# Tuning an antibody against TatB

TatB is a preprotein translocase subunit, and the target here was a Haematobacter sequence bearing that name, possibly a single domain of the protein. The site spanned a helical surface, a neighboring strand and nearby loops. The binder was an antibody Fv, made of VH and VL chains.

Target sequence: MWDEDLDARDLRCPLPALRAQKRLARLSPGKVLRVLATDPMARIDIPHFCTETGHRLLESHENGVEITFLIQARG

Starting antibody: VH: QVQLQESGGGLVQPRGSLKLSCAASGFEFRSYTMNWVRQAPGKGLEWVARILRVKFGGATYYADSVRDRFTISRDDSQSMLYLQMNNLKTEDTGIYYCVRFLFDNDDDYWGQGTTLTVSS VL: DIQLTQSPSSLAVSAGEKVTMNCKSSQNLLDPVYKENFLAWYRQKPGQSPKLLIYWASNRASGVPDRFTGSGSGTDFTLTISSVQAEDLAVYYCKQYLGLVTFGGGTKLEIK

Predicted complex (target, then binder):
Amino acid sequence: MWDEDLDARDLRCPLPALRAQKRLARLSPGKVLRVLATDPMARIDIPHFCTETGHRLLESHENGVEITFLIQARG
Amino acid sequence: QVQLQESGGGLVQPRGSLKLSCAASGFEFRSYTMNWVRQAPGKGLEWVARILRVKFGGATYYADSVRDRFTISRDDSQSMLYLQMNNLKTEDTGIYYCVRFLFDNDDDYWGQGTTLTVSS
Amino acid sequence: DIQLTQSPSSLAVSAGEKVTMNCKSSQNLLDPVYKENFLAWYRQKPGQSPKLLIYWASNRASGVPDRFTGSGSGTDFTLTISSVQAEDLAVYYCKQYLGLVTFGGGTKLEIK
């Protein structure tokens, strides 16, 4: 379950994390952002970004080349 | 050798201002998120502020107790971390540490601290 | 905000004795993606900066003696010192880093 989508497919790191940062900053605490990415480096960048910002990385799933993250805005 | 050296502490009256500095050496400063942690006399540790590494846009975060009064900043070309403190209160008194927290297999590094006293 | 409560607030033991201290978190600290508990322990000797002892709840930091053991998961965590030495006189803090950092209130260890 999530509240908003961010399509960051075809963006190279660190752009998926930077785009997620902008969106998460505008979400009410506790809302969940779904981020779609295709750059393999997102497996490293998105989790590090969550750790450094305090946003909660709830899930990380892969389907082929596509990676889906569920990130809960810091609350 | 990683080193963090704080400076700029002193005695300040309530509602005054002071800027702390931390000189970093022995590592690629721009690649690390940095923090300030403080400790009131005889009390525990309190995280104060964080500034992200340049890769993540240098975003800043603050403890509620200092929000809107303190500003963390960094100068990656000089490997310096700063904490501008405004509208100081007696409860801001303490030792202020510059900290690079461990993540993954890196080590945790703390400076020796600089002392701020806010007194009438 | 994630709150950490440490107990006891202080204790005194003789050298060579086993010491156990606790840290309880208001929220589950197990990260579902890293599969690690984002809980650390620090030792602060008198007049010194804090030193990291344990990260991810149970991993010893570099140079930390085997007598220090971290355990627990979720919301309840324990630091154990198997045979206390004189240099272990300190205040011990837990820290969570799942959210923006917070510290526990500390446990002061005295040596009789």

Nothing here was measured: every structure and outcome is a computed prediction. Residues are numbered sequentially along each chain, not by an antibody convention.

In the starting model, VH Thr33, Arg50, Leu52, Arg53 and Phe56 surrounded target Glu52, while the third VH binding loop, CDR-H3, met target His48 and Thr51. VL covered the target strand from Arg56 to Ser60. Each mutant was built from and compared with the best design so far, called the reference.

## Glu52 and the neighboring strand

The first mutant changed VH leucine 52 to arginine, VH arginine 53 to serine and VL proline 32 to serine. The short version: likely much worse binding. The original VH residues had supplied packing and a salt bridge to target Glu52, and the proline had rested on target Leu58. The mutant could not be placed reliably on the target, and no single change could be blamed.

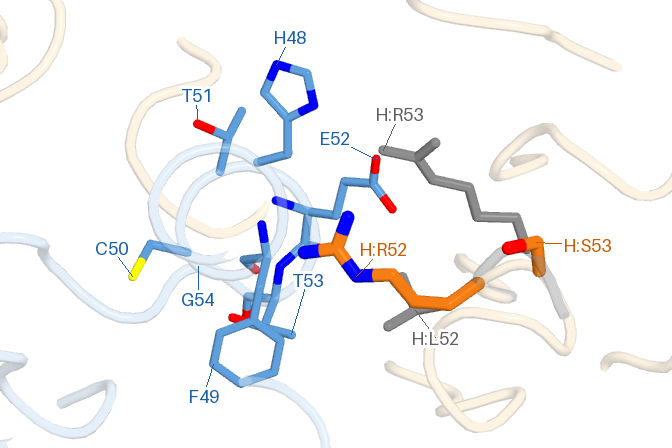
VH leucine 52 to arginine and arginine 53 to serine are overlaid on the reference pose near target His48 to Gly54, with old side chains gray, new ones orange and target residues blue. These views use one predicted model apiece and draw its polar contacts as dashes; the text counts only contacts that most of the models share.

Computationally, the binder carrying VL valine 33 to threonine bound less well than the reference. Valine had lain against target Leu57, Glu59 and Ser60. The similarly sized threonine hydrogen-bonded to the backbone of Leu57 and Leu58 but packed only against Leu57, and VL Leu100 lost touch with target Arg74. The new bonds apparently did not repay the lost packing.

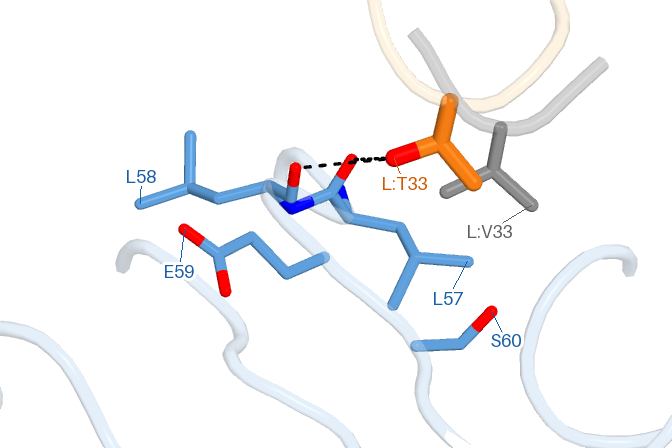
VL valine 33 to threonine is shown beside target Leu57, Leu58, Glu59 and Ser60.

## CDR-H2 and the CDR3 loops

Changing VH phenylalanine 56 to glutamate, VL leucine 98 to glutamate and VL leucine 100 to aspartate amounted to a large predicted setback. The ring had nestled among target Ala17, His48, Phe49 and Glu52, while the leucines had covered target Arg56, Thr53 and Arg74. No dependable complex emerged. Acids might seem natural partners for those arginines, but the changes removed nonpolar surface and may have brought negative charge close to Glu52.

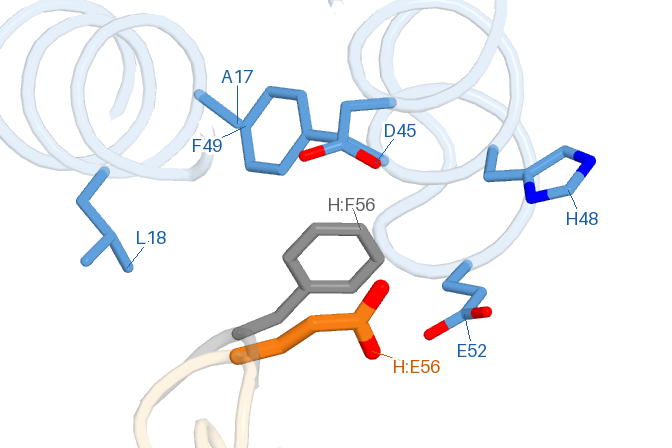
VH phenylalanine 56 to glutamate is overlaid on the reference pose among target Ala17, His48, Phe49 and Glu52.

Next came VH arginine 53 to isoleucine, alanine 59 to valine and phenylalanine 103 to tryptophan. In short, binding was expected to be far weaker. Arginine had paired with target Glu52, alanine had grazed Gln21, and phenylalanine had leaned on His48 and Thr51. Lost charge or added bulk could have been responsible, but the mutant's position was too uncertain to tell.

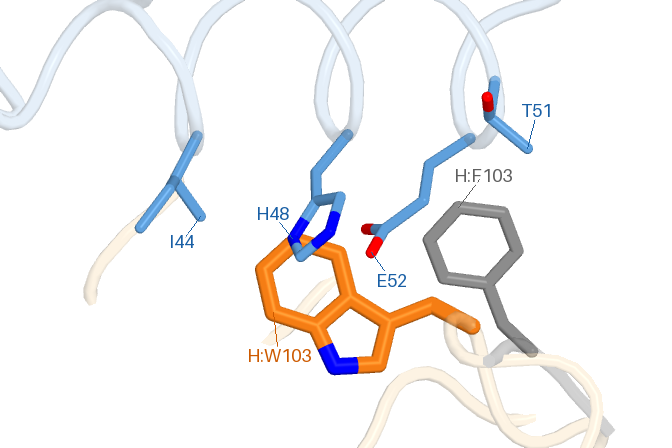
VH phenylalanine 103 to tryptophan is superimposed on the reference pose near target Ile44, His48, Thr51 and Glu52.

With VL glycine 99 to phenylalanine alone, modelled binding fell far below the reference. Glycine had only brushed target Gly54. The ring reached target Gly54, Arg74 and Gly75, but target Arg56 lost its hydrogen bond from VL Gln27 and its packing with VL Leu98. Making room for the ring probably disturbed more valuable contacts nearby.

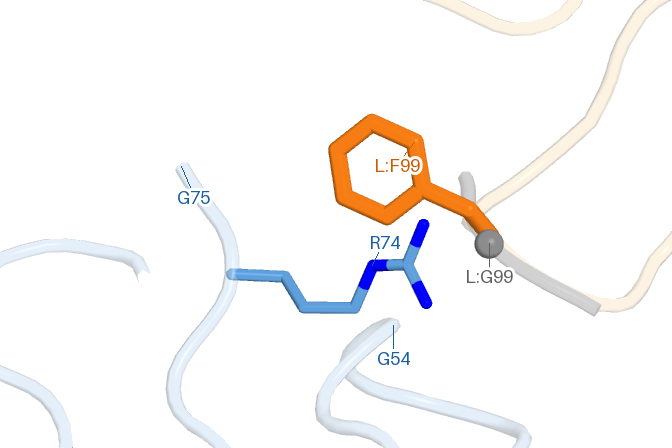
VL glycine 99 to phenylalanine appears with target Gly54, Arg74 and Gly75.

For VH arginine 53 to lysine, VH lysine 55 to leucine and VL aspartate 31 to serine, the predicted net effect was neutral. VH Lys53 hydrogen-bonded to target His48 in place of the salt bridge to Glu52. VH Leu55 stayed against target Pro14 but gave up the bridge to Asp45, and VL Ser31 lost a faint contact with target Leu57.

Meanwhile, VH Thr33 gained packing with target Glu52, and VL Tyr34 gained packing with target Thr51 and a hydrogen bond to the His48 backbone. These may have offset the missing salt bridges. The changes were not kept.

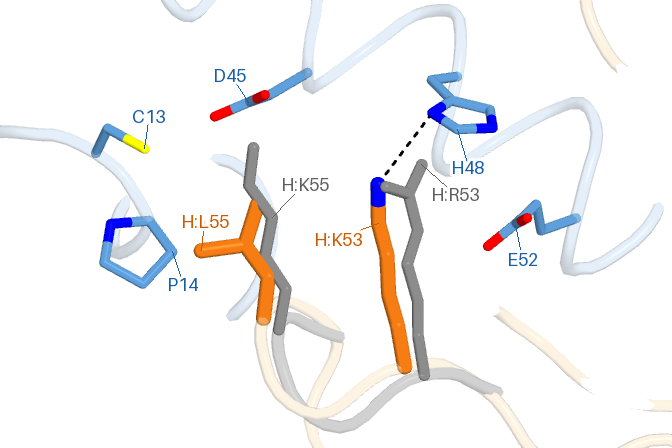
VH lysine 55 to leucine and arginine 53 to lysine are shown with target Pro14, Asp45, His48 and Glu52.

Another mutant combined VH aspartate 104 to serine, VL tyrosine 97 to valine and VL leucine 98 to tryptophan. The brief verdict: likely far poorer binding. The aspartate had hydrogen-bonded to target His48, the tyrosine had skimmed Thr51, and the leucine had lain along Arg56. With both CDR3 loops altered and no trustworthy bound structure, the cause stayed unresolved.

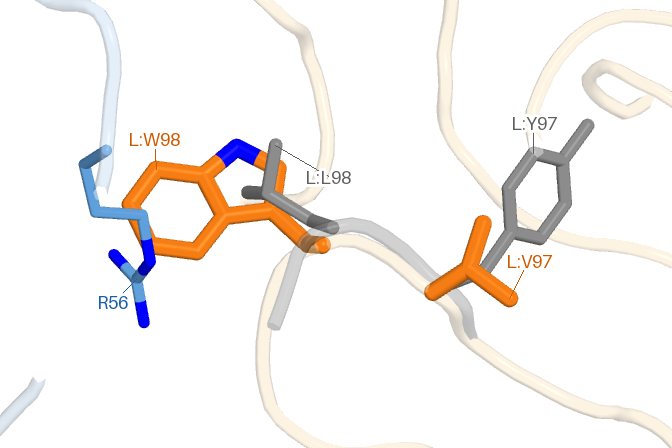
VL leucine 98 to tryptophan and tyrosine 97 to valine are overlaid on the reference pose beside target Arg56.

## From Leu58 across to Asp45

In the calculations, the binder with VL proline 32 to valine bound about as well as the reference. Both residues sat against target Leu58, suggesting that a small nonpolar side chain sufficed without proline's rigid ring. Proline was retained.

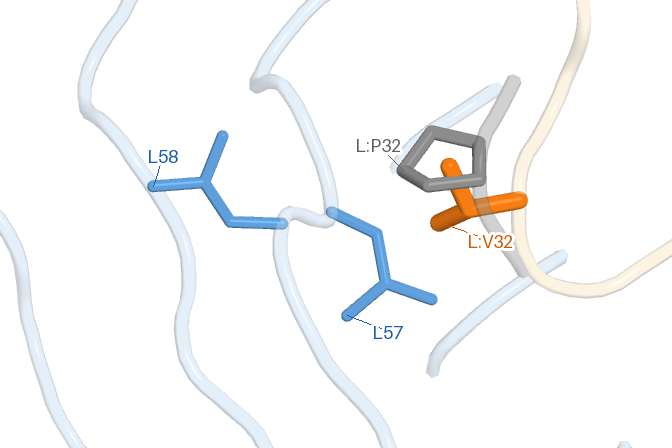
VL proline 32 to valine is shown next to target Leu57 and Leu58.

VH lysine 55 to tryptophan was a major predicted setback. Lysine had touched target Pro14 and formed a salt bridge with Asp45, whereas the mutant had no convincing placement. Charge loss alone seemed an incomplete explanation, since leucine had been tolerated here alongside other changes. The bulky double ring may simply not have fitted.

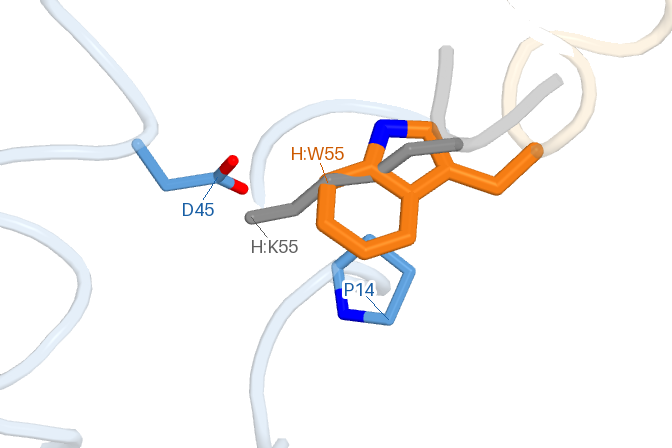
VH lysine 55 to tryptophan appears beside target Pro14 and Asp45.

The short answer for VH glycine 57 to tyrosine, VH phenylalanine 103 to proline and VL leucine 98 to proline was much weaker predicted binding. Glycine had been just within reach of target Leu18, while phenylalanine had covered His48 and Thr51, and leucine Arg56. Prolines restrict the backbone and could have reshaped both CDR3 loops, though there was no reliable complex to confirm it.

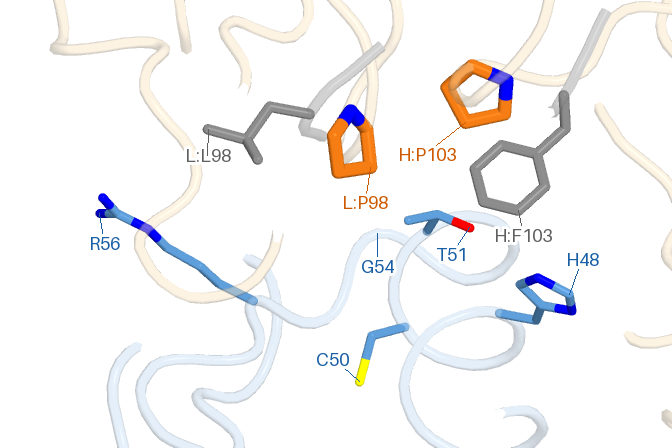
VL leucine 98 to proline and VH phenylalanine 103 to proline are shown with target His48, Thr51 and Arg56.

The binder carrying VH phenylalanine 56 to tyrosine compared unfavorably with the reference in computed binding. Tyrosine packed against target Asp45 and hydrogen-bonded to its side chain and backbone, keeping Phe49 and Glu52 but leaving Ala17 and His48. VH Thr33 gained packing with target Glu52, while VL Leu98 lost target Arg56. Satisfying the hydroxyl may have pulled the ring from a better seat.

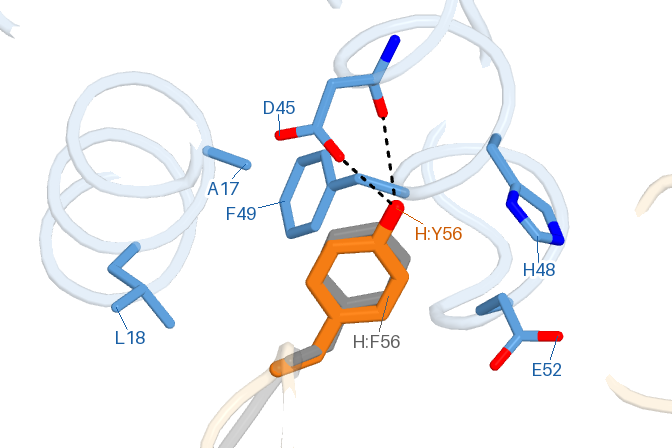
VH phenylalanine 56 to tyrosine is drawn among target Ala17, Asp45, His48, Phe49 and Glu52.

## CDR-L1 at Pro47 and Leu57

VL tyrosine 34 to glutamine came out as a predicted improvement. Both side chains rested on target Pro47, so the contacts did not explain the gain. A slimmer, more flexible residue may have been easier to accommodate. This mutant replaced the starting design as the reference.

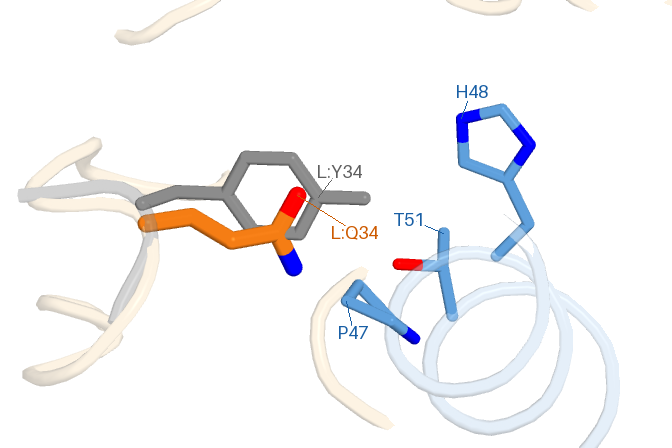
VL tyrosine 34 to glutamine is shown near target Pro47, His48 and Thr51.

The upshot for VL aspartate 31 to glutamine: likely better binding. Aspartate had scarcely reached target Leu57, whereas glutamine hydrogen-bonded to its backbone. Glutamine is longer and can donate hydrogen bonds, which plausibly suited this strand. VH Phe56 also gained packing against target Asp45. The change was carried forward with VL Gln34.

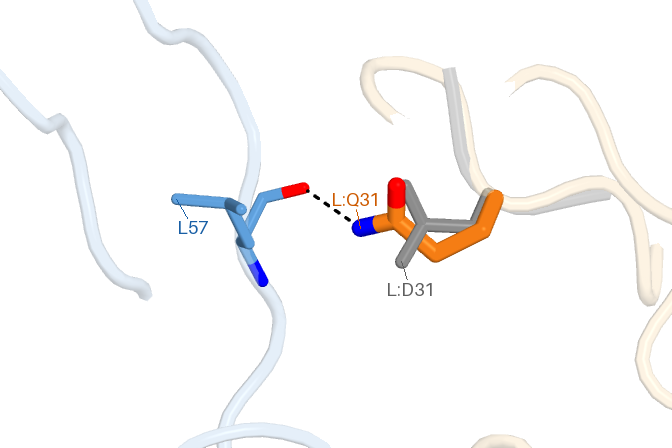
VL aspartate 31 to glutamine appears beside target Leu57.

## The helix from Asp45 to Thr53

The next mutant changed VH lysine 55 to tyrosine, VH phenylalanine 103 to leucine and VL asparagine 59 to lysine. Computationally, it bound better than the reference. VH Tyr55 kept target Pro14 and replaced the Asp45 salt bridge with packing and a hydrogen bond. VH Phe103 had by then been touching target His48 and Glu52, and leucine held these while adding Thr51. VH Phe56 also reached target Pro14, while VL position 59 made no lasting contact before or after.

Tyrosine, smaller than tryptophan and tipped with a hydroxyl, may have suited a patch both nonpolar and acidic. No change was tested alone, however, and all three entered the reference together.

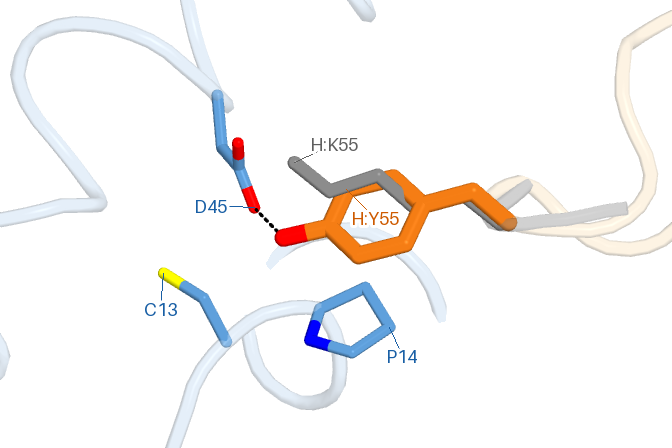
VH lysine 55 to tyrosine is shown with target Cys13, Pro14 and Asp45.

VH leucine 52 to phenylalanine was, by prediction, a large step backward. Leucine had sat against target Glu52, and the ring added Thr53, while VH Thr33 gained packing with Glu52. But VH Phe56 lost Glu52, and VH Tyr61 lost the hydrogen bond it made to target Gln21 in the reference. The larger side chain probably crowded its neighbors, and leucine stayed.

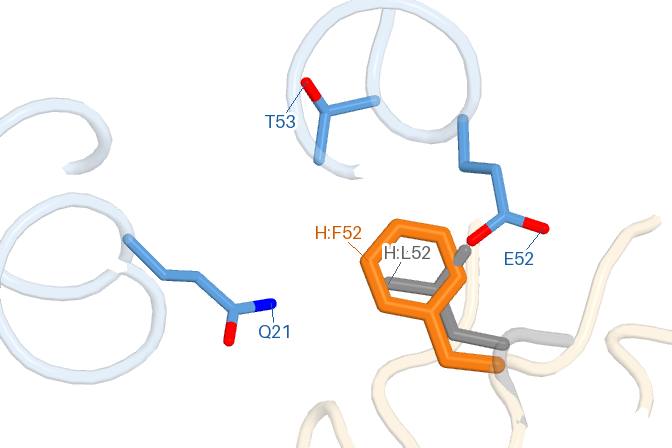
VH leucine 52 to phenylalanine is drawn with target Gln21, Glu52 and Thr53.

For VL phenylalanine 38 to tyrosine, the short version was likely no change in binding. Either ring lay against target Thr51, and the hydroxyl added no evident interaction. The reference kept phenylalanine.

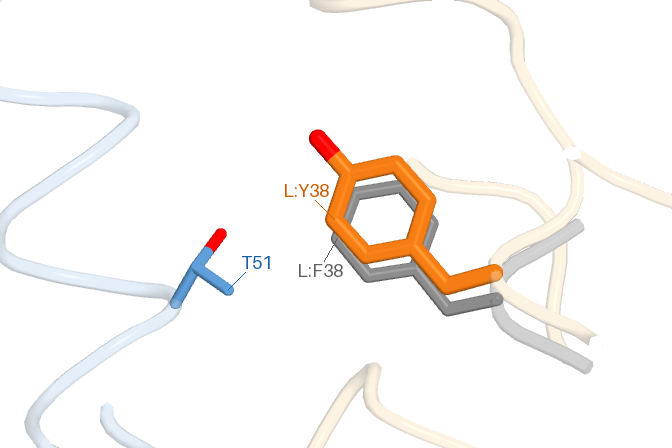
VL phenylalanine 38 to tyrosine is shown beside target Thr51.

## The whole interface

The best design carried VH lysine 55 to tyrosine and phenylalanine 103 to leucine, plus VL aspartate 31 to glutamine, tyrosine 34 to glutamine and asparagine 59 to lysine. Its predicted binding was far better than that of the starting antibody, and its interface was modelled with confidence.

Final antibody: VH: QVQLQESGGGLVQPRGSLKLSCAASGFEFRSYTMNWVRQAPGKGLEWVARILRVYFGGATYYADSVRDRFTISRDDSQSMLYLQMNNLKTEDTGIYYCVRFLLDNDDDYWGQGTTLTVSS VL: DIQLTQSPSSLAVSAGEKVTMNCKSSQNLLQPVQKENFLAWYRQKPGQSPKLLIYWASKRASGVPDRFTGSGSGTDFTLTISSVQAEDLAVYYCKQYLGLVTFGGGTKLEIK

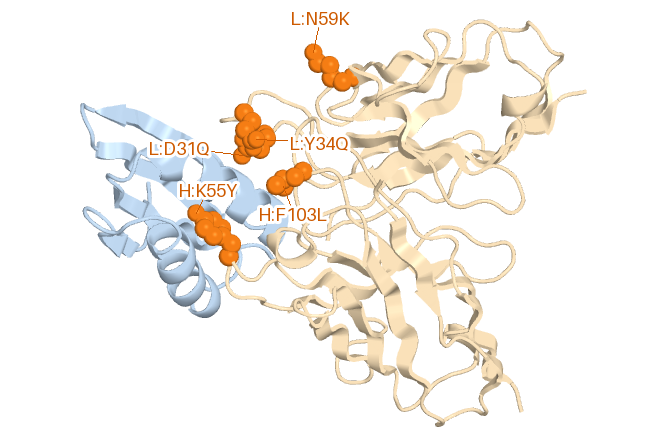
The whole final complex is shown with the target pale blue, the binder pale orange and side chains that differ from the start as orange spheres.

On the target's helical surface, the predictions favored a close fit around Glu52, with leucine at VH 52 and phenylalanine at VH 56, backed by polar contacts from VH Thr33, Arg50 and Arg53. As part of a combined change, they also favored VH Tyr55 against target Pro14 and Asp45, and nonpolar VH Leu103 against target His48, Thr51 and Glu52.

On the VL side, the best-isolated gains were glutamines at 31, reaching the target Leu57 backbone, and at 34, beside target Pro47. Small nonpolar residues suited the strand: proline or valine at VL 32, and valine at VL 33. VL Leu98 and Leu100 covered the target's arginines, with glycine between them.

The predictions argued against phenylalanine at VH 52 or VL 99, tryptophan at VH 55, and hydroxyls at VH 56 or VL 33. Combinations that put acids or prolines at packing positions also fared poorly. A new contact was generally a poor trade when it cost the packing already in place.